Substitutions in an antibody Fv designed against a DUF6894 domain-containing protein

The target is a DUF6894 domain-containing protein from Nitrobacteraceae (residues unprefixed): MPRYYFHILNGKMLIDDVGVEVADTEAAKLEAVKYAGNVLTSEHPTDMWKGIPWELKVTDGPSPKEGRTLLTLTLTAEINPT

Starting Fv (heavy chain H:, light chain L:, each numbered sequentially): VH: QVQLQESGAEVMKPGASVKISCKATGYTIDYSTMEWVKQRPGHGLEWIGEIVPYFGSTYYNEKFKGKATFTADTSSNTAYMQLSSLTSEDSAVYYCARTLFGDAYWGQGTTLTVSS VL: DIELTQSPATLSVTPGDSVSLSCRASQSVDIILHWYQQKSHESPRLLIKYADDLASGIPSRFSGSGSGTDFTLSINSVETEDFGMYFCQQSFGFTSTFGGGTKLEIK

All structures and outcomes are computational predictions, not measurements, and may not reflect real binding.

(1) For target binding, H:p.Phe101Leu/L:p.Tyr50Leu is predicted to make the binder far inferior to the starting design. In CDR-H3, H:Phe101 packs against Asn10, Leu14, Glu43 and Pro45, whereas leucine reaches only Asp47. In CDR-L2, L:Leu50 keeps the tyrosine's contacts with Asp47 and Lys50 and adds a backbone hydrogen bond to Lys50. Loss of the broad ring at H:101 is the likelier cause, although neither substitution is tested alone.

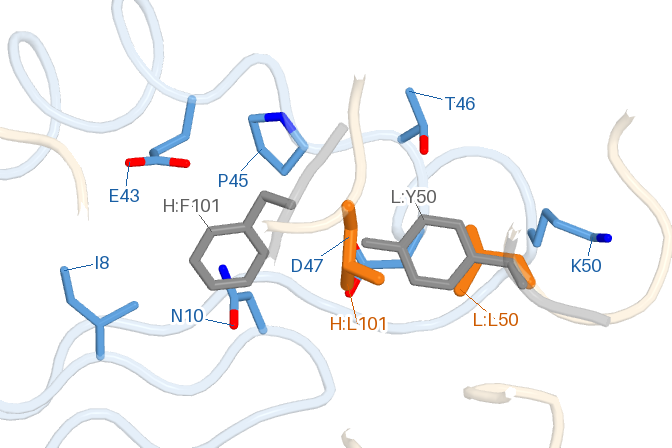
H:p.Phe101Leu/L:p.Tyr50Leu near Asn10, Glu43, Pro45, Asp47 and Lys50, with old side chains gray, new ones orange and target residues blue. Throughout, dashed lines are the polar contacts of just the one model drawn; only those that persist from model to model count as bonds in the text.

(2) The next candidate carries H:p.Thr58Asn. Predicted call: greatly reduces binding. Both side chains at this CDR-H2 position merely graze Asp17. Elsewhere, H:Thr33 loses its backbone hydrogen bond to Glu43, and the light chain trades packing on Lys50 for polar contacts with Asp47. The local contacts do not explain so large a decline.

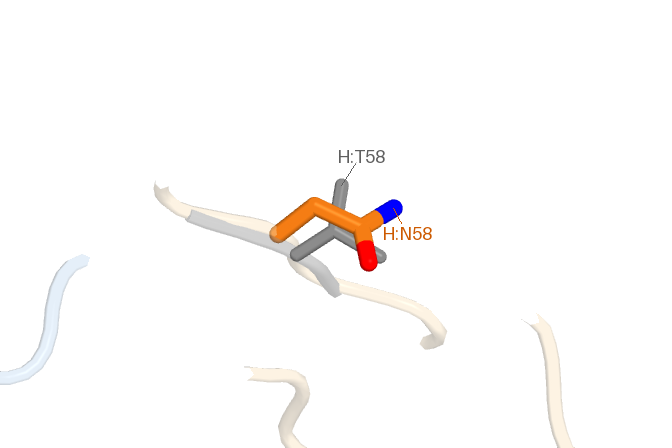
H:p.Thr58Asn, with no target residue near enough to be drawn.

(3) Under the H:p.Phe55Leu/L:p.Asp52Ser variant, interaction with the target is expected to be disfavoured. H:Phe55 of CDR-H2 spans Phe6, Asp16, Val20 and Tyr35, a largely hydrophobic patch, and leucine retains only Asp16 and Tyr35. The neutral L:Ser52 gives up the aspartate's salt bridge to Lys50. Either loss could contribute.

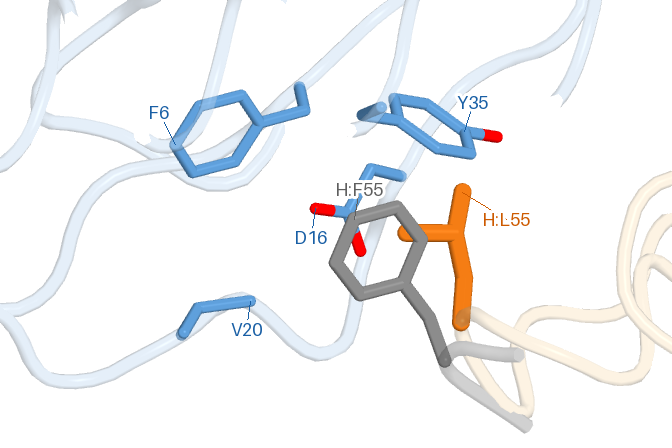
H:p.Phe55Leu with Phe6, Asp16, Val20 and Tyr35.

(4) L:p.Gly93Pro — predicted call: worse. The backbone of L:Gly93 in CDR-L3 hydrogen-bonds to those of Gly11 and Met13 in a target loop. Proline keeps only the Met13 bond. Its lack of an amide hydrogen and its restricted geometry probably suit this backbone pairing poorly.

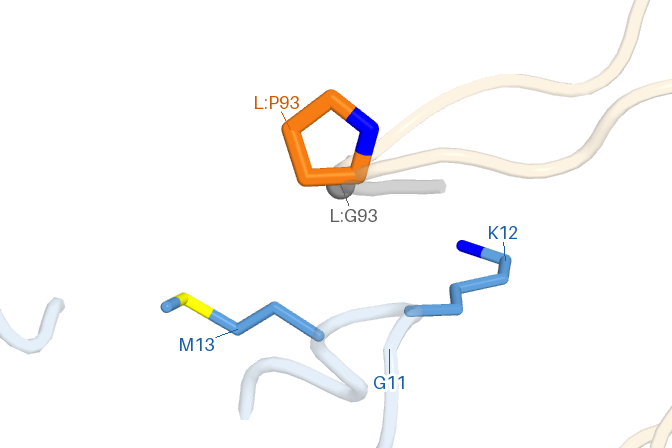
L:p.Gly93Pro beside Gly11, Lys12 and Met13.

(5) In modelled binding, H:p.Thr58Arg/H:p.Phe101Tyr/L:p.Phe94Leu makes the binder superior to the best design so far, and all three substitutions are carried forward. H:Tyr101 still packs on Asn10, Glu43 and Pro45, and exchanges the Leu14 contact for a hydrogen bond to Asn10. L:Leu94 preserves the backbone bond to Lys12 and the packing on Met13 and Ile15, while neighbouring L:Gly93 gains a bond to Lys12. H:Arg58 only skims Asp17, as threonine does. The added hydrogen bonds may help, but credit cannot be apportioned.

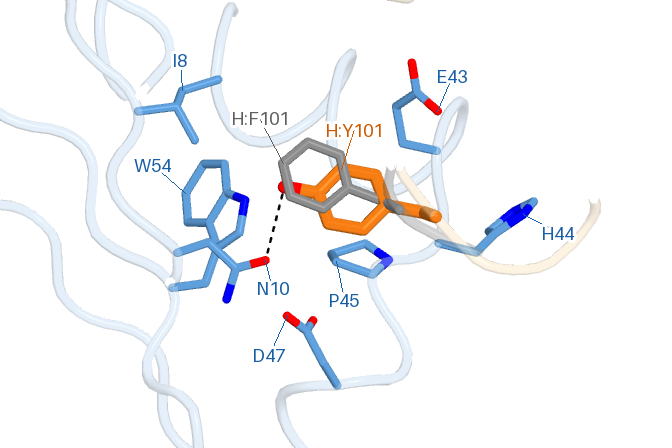
H:p.Phe101Tyr among target residues including Asn10, Glu43 and Pro45.

(6) This candidate introduces H:p.Ser32Lys. Predicted call: reduces binding. H:Ser32 in CDR-H1 hydrogen-bonds to Glu43. Lysine instead lies against Ser42 and Glu43 and bonds to the Ser42 backbone, forming no salt bridge. H:Asp103 comes close to the like-charged Glu43, and L:Asp52 loses its bridge to Lys50. A long side chain here may disturb how the Fv sits on the helix.

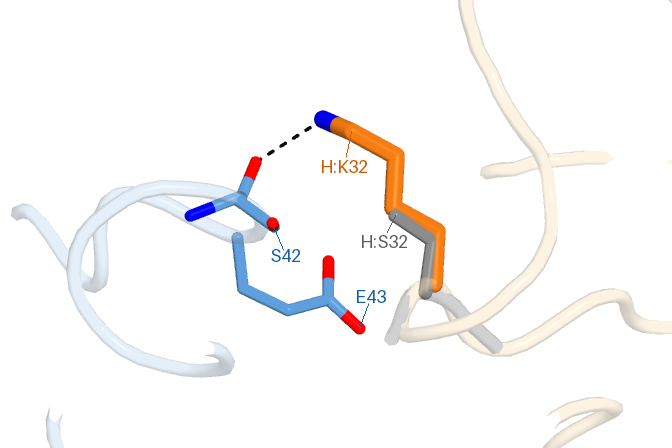
H:p.Ser32Lys with Ser42 and Glu43.

(7) With L:p.Ser91Lys, the computed interaction is strongly disfavoured. Serine and lysine at this CDR-L3 position both make only marginal contact with Lys12, but H:Leu100 loses its packing on Lys12 and picks up Glu43. Extra bulk or positive charge near Lys12 may be responsible, although the contacts offer little direct evidence.

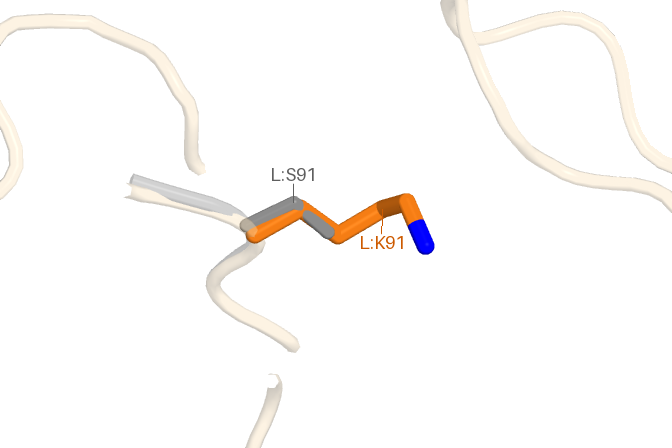
L:p.Ser91Lys, with no target residue within drawing range.

(8) H:p.Tyr101Lys/L:p.Leu94Phe — predicted call: worse. H:Lys101 keeps Glu43 and Pro45 but loses Asn10 entirely. The restored L:Phe94 keeps its backbone bond to Lys12 and packs on Gly11 and Lys12 instead of Met13 and Ile15. Along the helix, the H:Tyr31 bond to Asn38 disappears, as do the links from H:Ser32 and H:Arg98 to Glu43. A flexible lysine may brace this region less well than a ring, though the reversion could also matter.

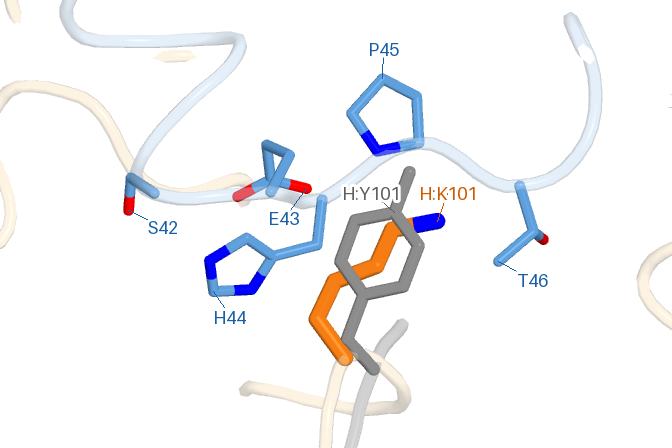
H:p.Tyr101Lys near Glu43, His44 and Pro45, with the old binder laid onto the new pose.

(9) For target binding, L:p.Asp53Gly is predicted to leave the binder on par with the best design so far, and it is not retained. L:Asp53 in CDR-L2 packs on Lys50 and forms a salt bridge with it, while glycine scarcely reaches it. This bridge seems dispensable, perhaps because L:Asp52 pairs with the same lysine.

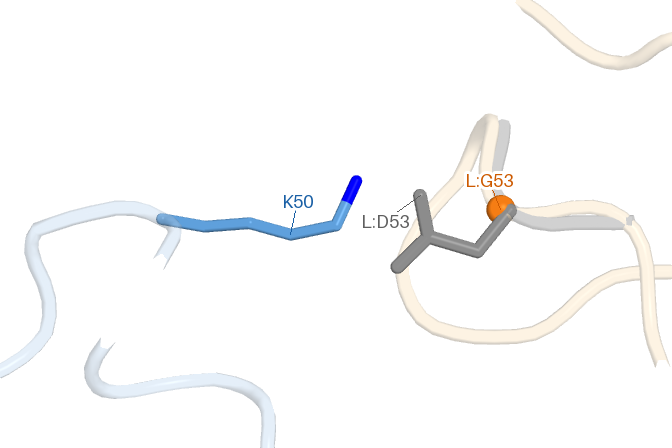
L:p.Asp53Gly beside Lys50.

(10) The next candidate combines H:p.Glu50Ser/L:p.Ile32Asp/L:p.Gly93Trp. Predicted call: greatly reduces binding. No reliable pose emerges, so only the former contacts can be described. H:Glu50 in CDR-H2 forms a salt bridge with Lys12, L:Ile32 in CDR-L1 packs on Gly11 and Ile52, and L:Gly93 pairs with the loop from Gly11 to Met13. Removing a countercharge, charging a hydrophobic contact and crowding a backbone pairing could each be damaging.

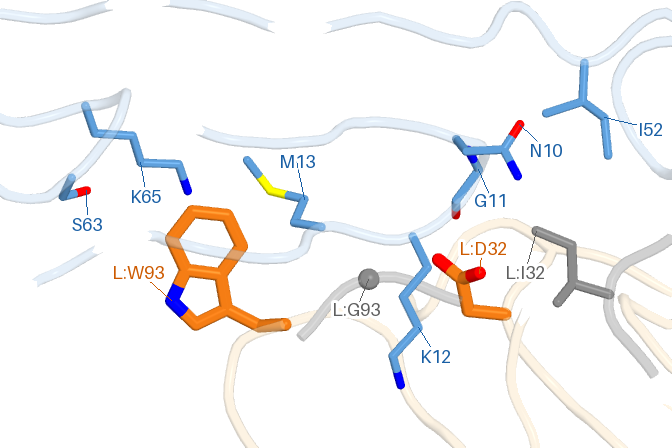
L:p.Gly93Trp/L:p.Ile32Asp with target residues including Gly11, Lys12, Met13 and Ile52.

(11) Under the H:p.Tyr101Trp/L:p.Ile31Val/L:p.Tyr50His variant, the predicted interaction is essentially unaffected, and the substitutions are not kept. H:Trp101 extends the packing to Ile8, Leu14 and Val39 but lacks the hydrogen bond to Asn10. L:His50 keeps Asp47 and Lys50 and adds a bond to Thr46. The shorter L:Val31 holds Lys50 but loses Ile52, and CDR-L3 loses a bond to Lys12 and its packing on Ile15. Gains and losses may cancel.

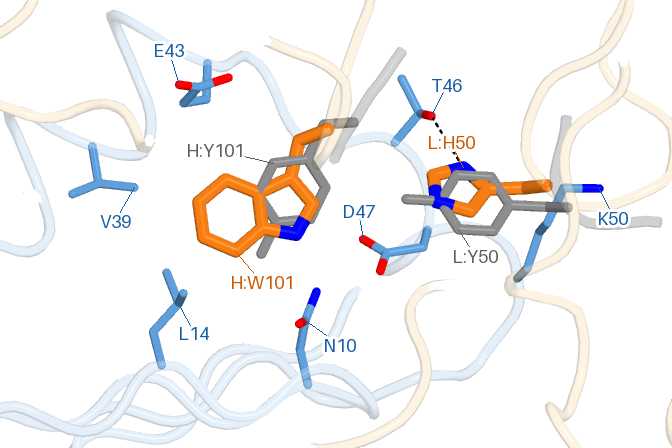
H:p.Tyr101Trp/L:p.Tyr50His near Asn10, Leu14, Val39, Glu43, Thr46, Asp47 and Lys50.

(12) H:p.Gly102Pro/L:p.Tyr50Ile — predicted call: far worse. H:Gly102 brushes Thr46, while proline has no stable target contact. L:Ile50 keeps Lys50 but loses Asp47. The polar links from H:Tyr31 to Asn38 and from H:Ser32 and H:Arg98 to Glu43 also vanish. Proline may distort CDR-H3, and isoleucine offers Asp47 no polar partner, but the two effects cannot be separated.

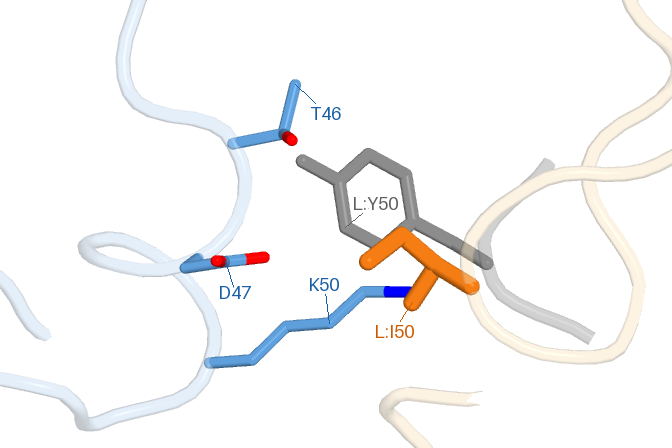
L:p.Tyr50Ile near Thr46, Asp47 and Lys50, with the old binder laid onto the new pose.

(13) In modelled binding, H:p.Glu50Arg/L:p.Phe92Trp makes the binder far inferior to the best design so far. The complex cannot be placed with confidence. Arginine puts a positive charge where H:Glu50 pairs with Lys12, and tryptophan enlarges the L:Phe92 ring that rests on Gly11. As in candidate 10, replacing H:Glu50 accompanies loss of the pose, which suggests, without isolating it, that the salt bridge matters.

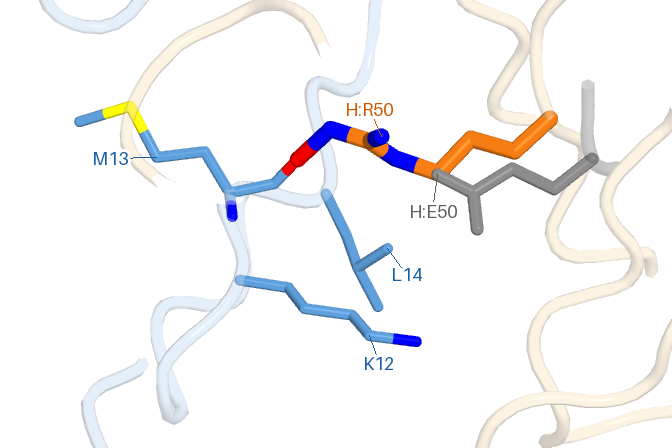
H:p.Glu50Arg with Lys12, Met13 and Leu14.

(14) This candidate carries H:p.Tyr31Gly/H:p.Ser32Gln/H:p.Ser57Leu. Predicted call: greatly reduces binding. Its pose is too uncertain to assign new contacts. Glycine removes the H:Tyr31 side chain, which lies on Tyr35, Asn38 and Val39 and hydrogen-bonds to Asn38. Glutamine lengthens the residue facing Glu43, and leucine replaces a serine that only skirts Ile15 to Val18. The missing ring is a plausible cause, though the other changes may contribute.

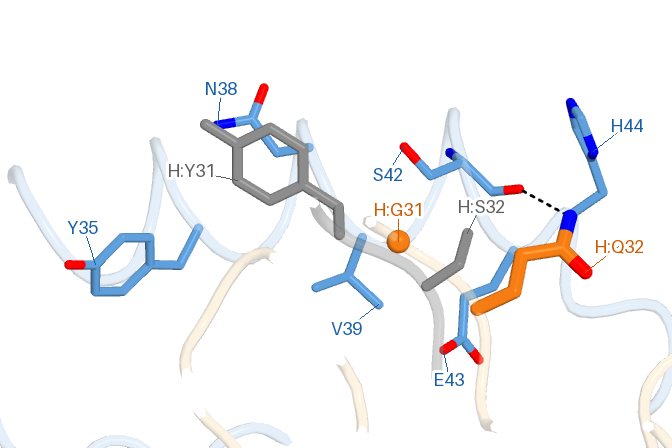
H:p.Tyr31Gly/H:p.Ser32Gln with Tyr35, Asn38, Val39, Ser42 and Glu43.

(15) With H:p.Phe55Arg/H:p.Tyr101Ala/L:p.Thr95Trp, interaction with the target is expected to be strongly disfavoured. H:Arg55 gains a salt bridge to Glu31 and keeps Val20 and Tyr35, but loses Phe6 and Asp16. H:Ala101 hardly reaches Ser42 and Glu43, and L:Trp95 loses the threonine's faint contact with Lys12. The pose shifts, and the H:Arg98 bridge to Glu43 breaks. The new charge pair apparently cannot offset changes that include removing two aromatic rings.

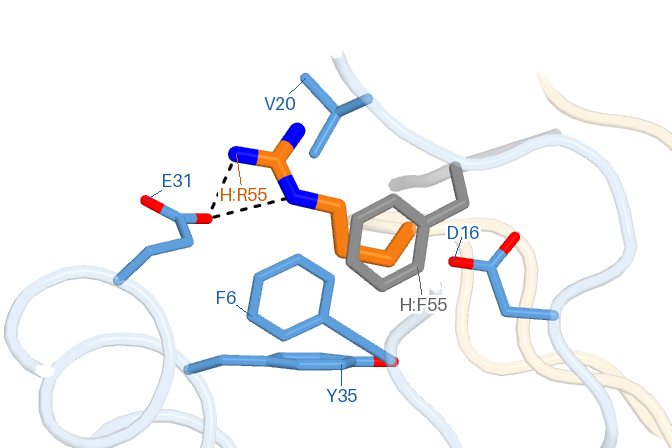
H:p.Phe55Arg with Phe6, Asp16, Val20, Glu31 and Tyr35.

(16) H:p.Ser32Gly/H:p.Gly102Ser — predicted call: better. Both substitutions are carried forward. H:Gly32 gives up the hydrogen bond to Glu43, while H:Ser102 packs on Thr46, which glycine only brushes. H:Tyr31 gains Ser42 and H:Tyr101 gains His44, although H:Leu100 loses Leu14. Less bulk at H:32 may let CDR-H1 settle against the helix, and the serine may fill a small gap, but neither is tested alone.

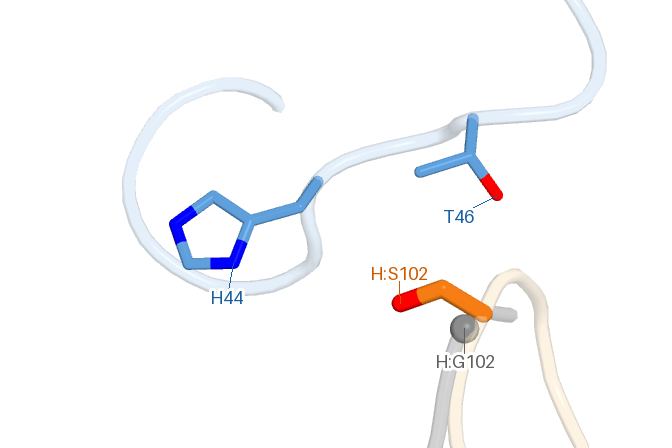
H:p.Gly102Ser beside His44 and Thr46.

(17) For target binding, L:p.Tyr50Ser is predicted to make the binder superior to the best design so far, and it is carried forward. Tyrosine packs on Asp47 and Lys50, whereas serine hydrogen-bonds to Asp47 and makes a backbone bond to Lys50. L:Asp30 now packs on Ile52 and H:Leu100 regains Leu14, while H:Tyr101 loses His44. Leucine makes the same backbone bond in candidate 1, so the distinctive benefit is probably a compact hydroxyl suited to this charged surface.

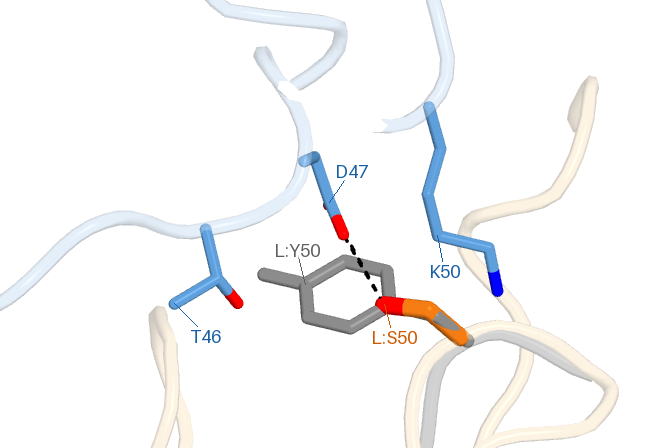
L:p.Tyr50Ser with Thr46, Asp47 and Lys50.

(18) The next candidate combines H:p.Tyr27Gly/L:p.Asp53Leu/L:p.Ser91Asp. Predicted call: greatly reduces binding. Glycine abolishes the packing and hydrogen bond between H:Tyr27 and Glu43. L:Leu53 still packs on Lys50 without the salt bridge. L:Asp91 gains a bridge to Lys12, but L:Leu94 loses its backbone bond to that residue. Because candidate 9 tolerates losing the L:Asp53 bridge, suspicion falls mainly on H:27 and L:91.

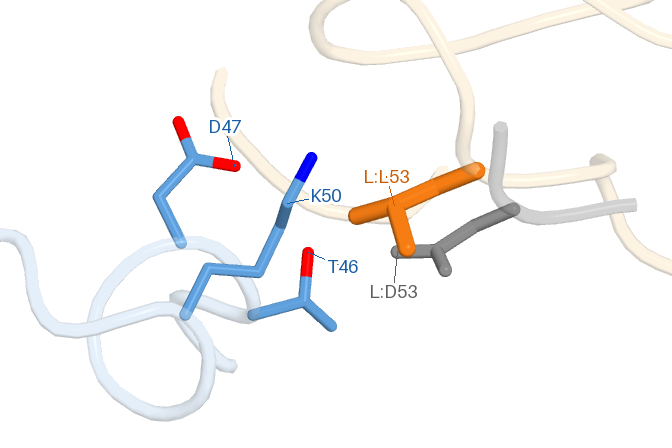
L:p.Asp53Leu near Thr46, Asp47 and Lys50.

The best design overall is candidate 17, carrying H:p.Ser32Gly/H:p.Thr58Arg/H:p.Phe101Tyr/H:p.Gly102Ser/L:p.Tyr50Ser/L:p.Phe94Leu. It has a confidently modelled interface and is predicted to bind far better than the starting design.

Final sequences: VH: QVQLQESGAEVMKPGASVKISCKATGYTIDYGTMEWVKQRPGHGLEWIGEIVPYFGSRYYNEKFKGKATFTADTSSNTAYMQLSSLTSEDSAVYYCARTLYSDAYWGQGTTLTVSS VL: DIELTQSPATLSVTPGDSVSLSCRASQSVDIILHWYQQKSHESPRLLIKSADDLASGIPSRFSGSGSGTDFTLSINSVETEDFGMYFCQQSFGLTSTFGGGTKLEIK

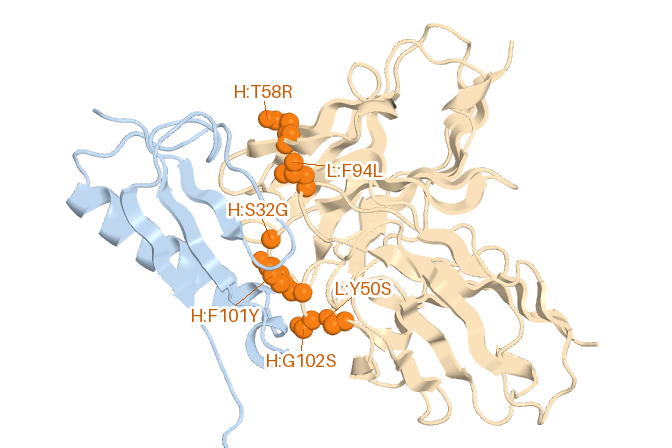
The whole final complex, with the target pale blue, the binder pale orange and side chains that differ from the start as orange spheres.

The predictions favour aromatic heavy-chain residues along the target's helical face: H:Tyr31 on Tyr35, Asn38 and Val39, H:Tyr54 at Glu31 and Tyr35, and H:Phe55 over Phe6, Val20 and Tyr35. Glu43 is held by H:Tyr27 and H:Arg98, and a ring at H:101, tyrosine or possibly tryptophan, covers Glu43 and Pro45. The loop from Gly11 to Leu14 is best met by an acidic H:Glu50 opposite Lys12, a hydrophobic H:Leu100, and backbone pairing through L:Gly93 and L:Leu94. Around Asp47, Lys50 and Ile52, the favoured arrangement is a small polar L:Ser50, an acidic L:Asp52 and isoleucines at L:31 and L:32, with L:Asp53 dispensable.

The predictions disfavour lysine at H:32 or L:91, proline at L:93 and asparagine at H:58. Less certainly, because these changes occur only in combinations, they disfavour removing the interface rings, replacing H:Glu50 and placing proline at H:102. Small residues appear to suit H:32, H:102 and L:91, and a new salt bridge does not rescue a candidate that gives up established packing.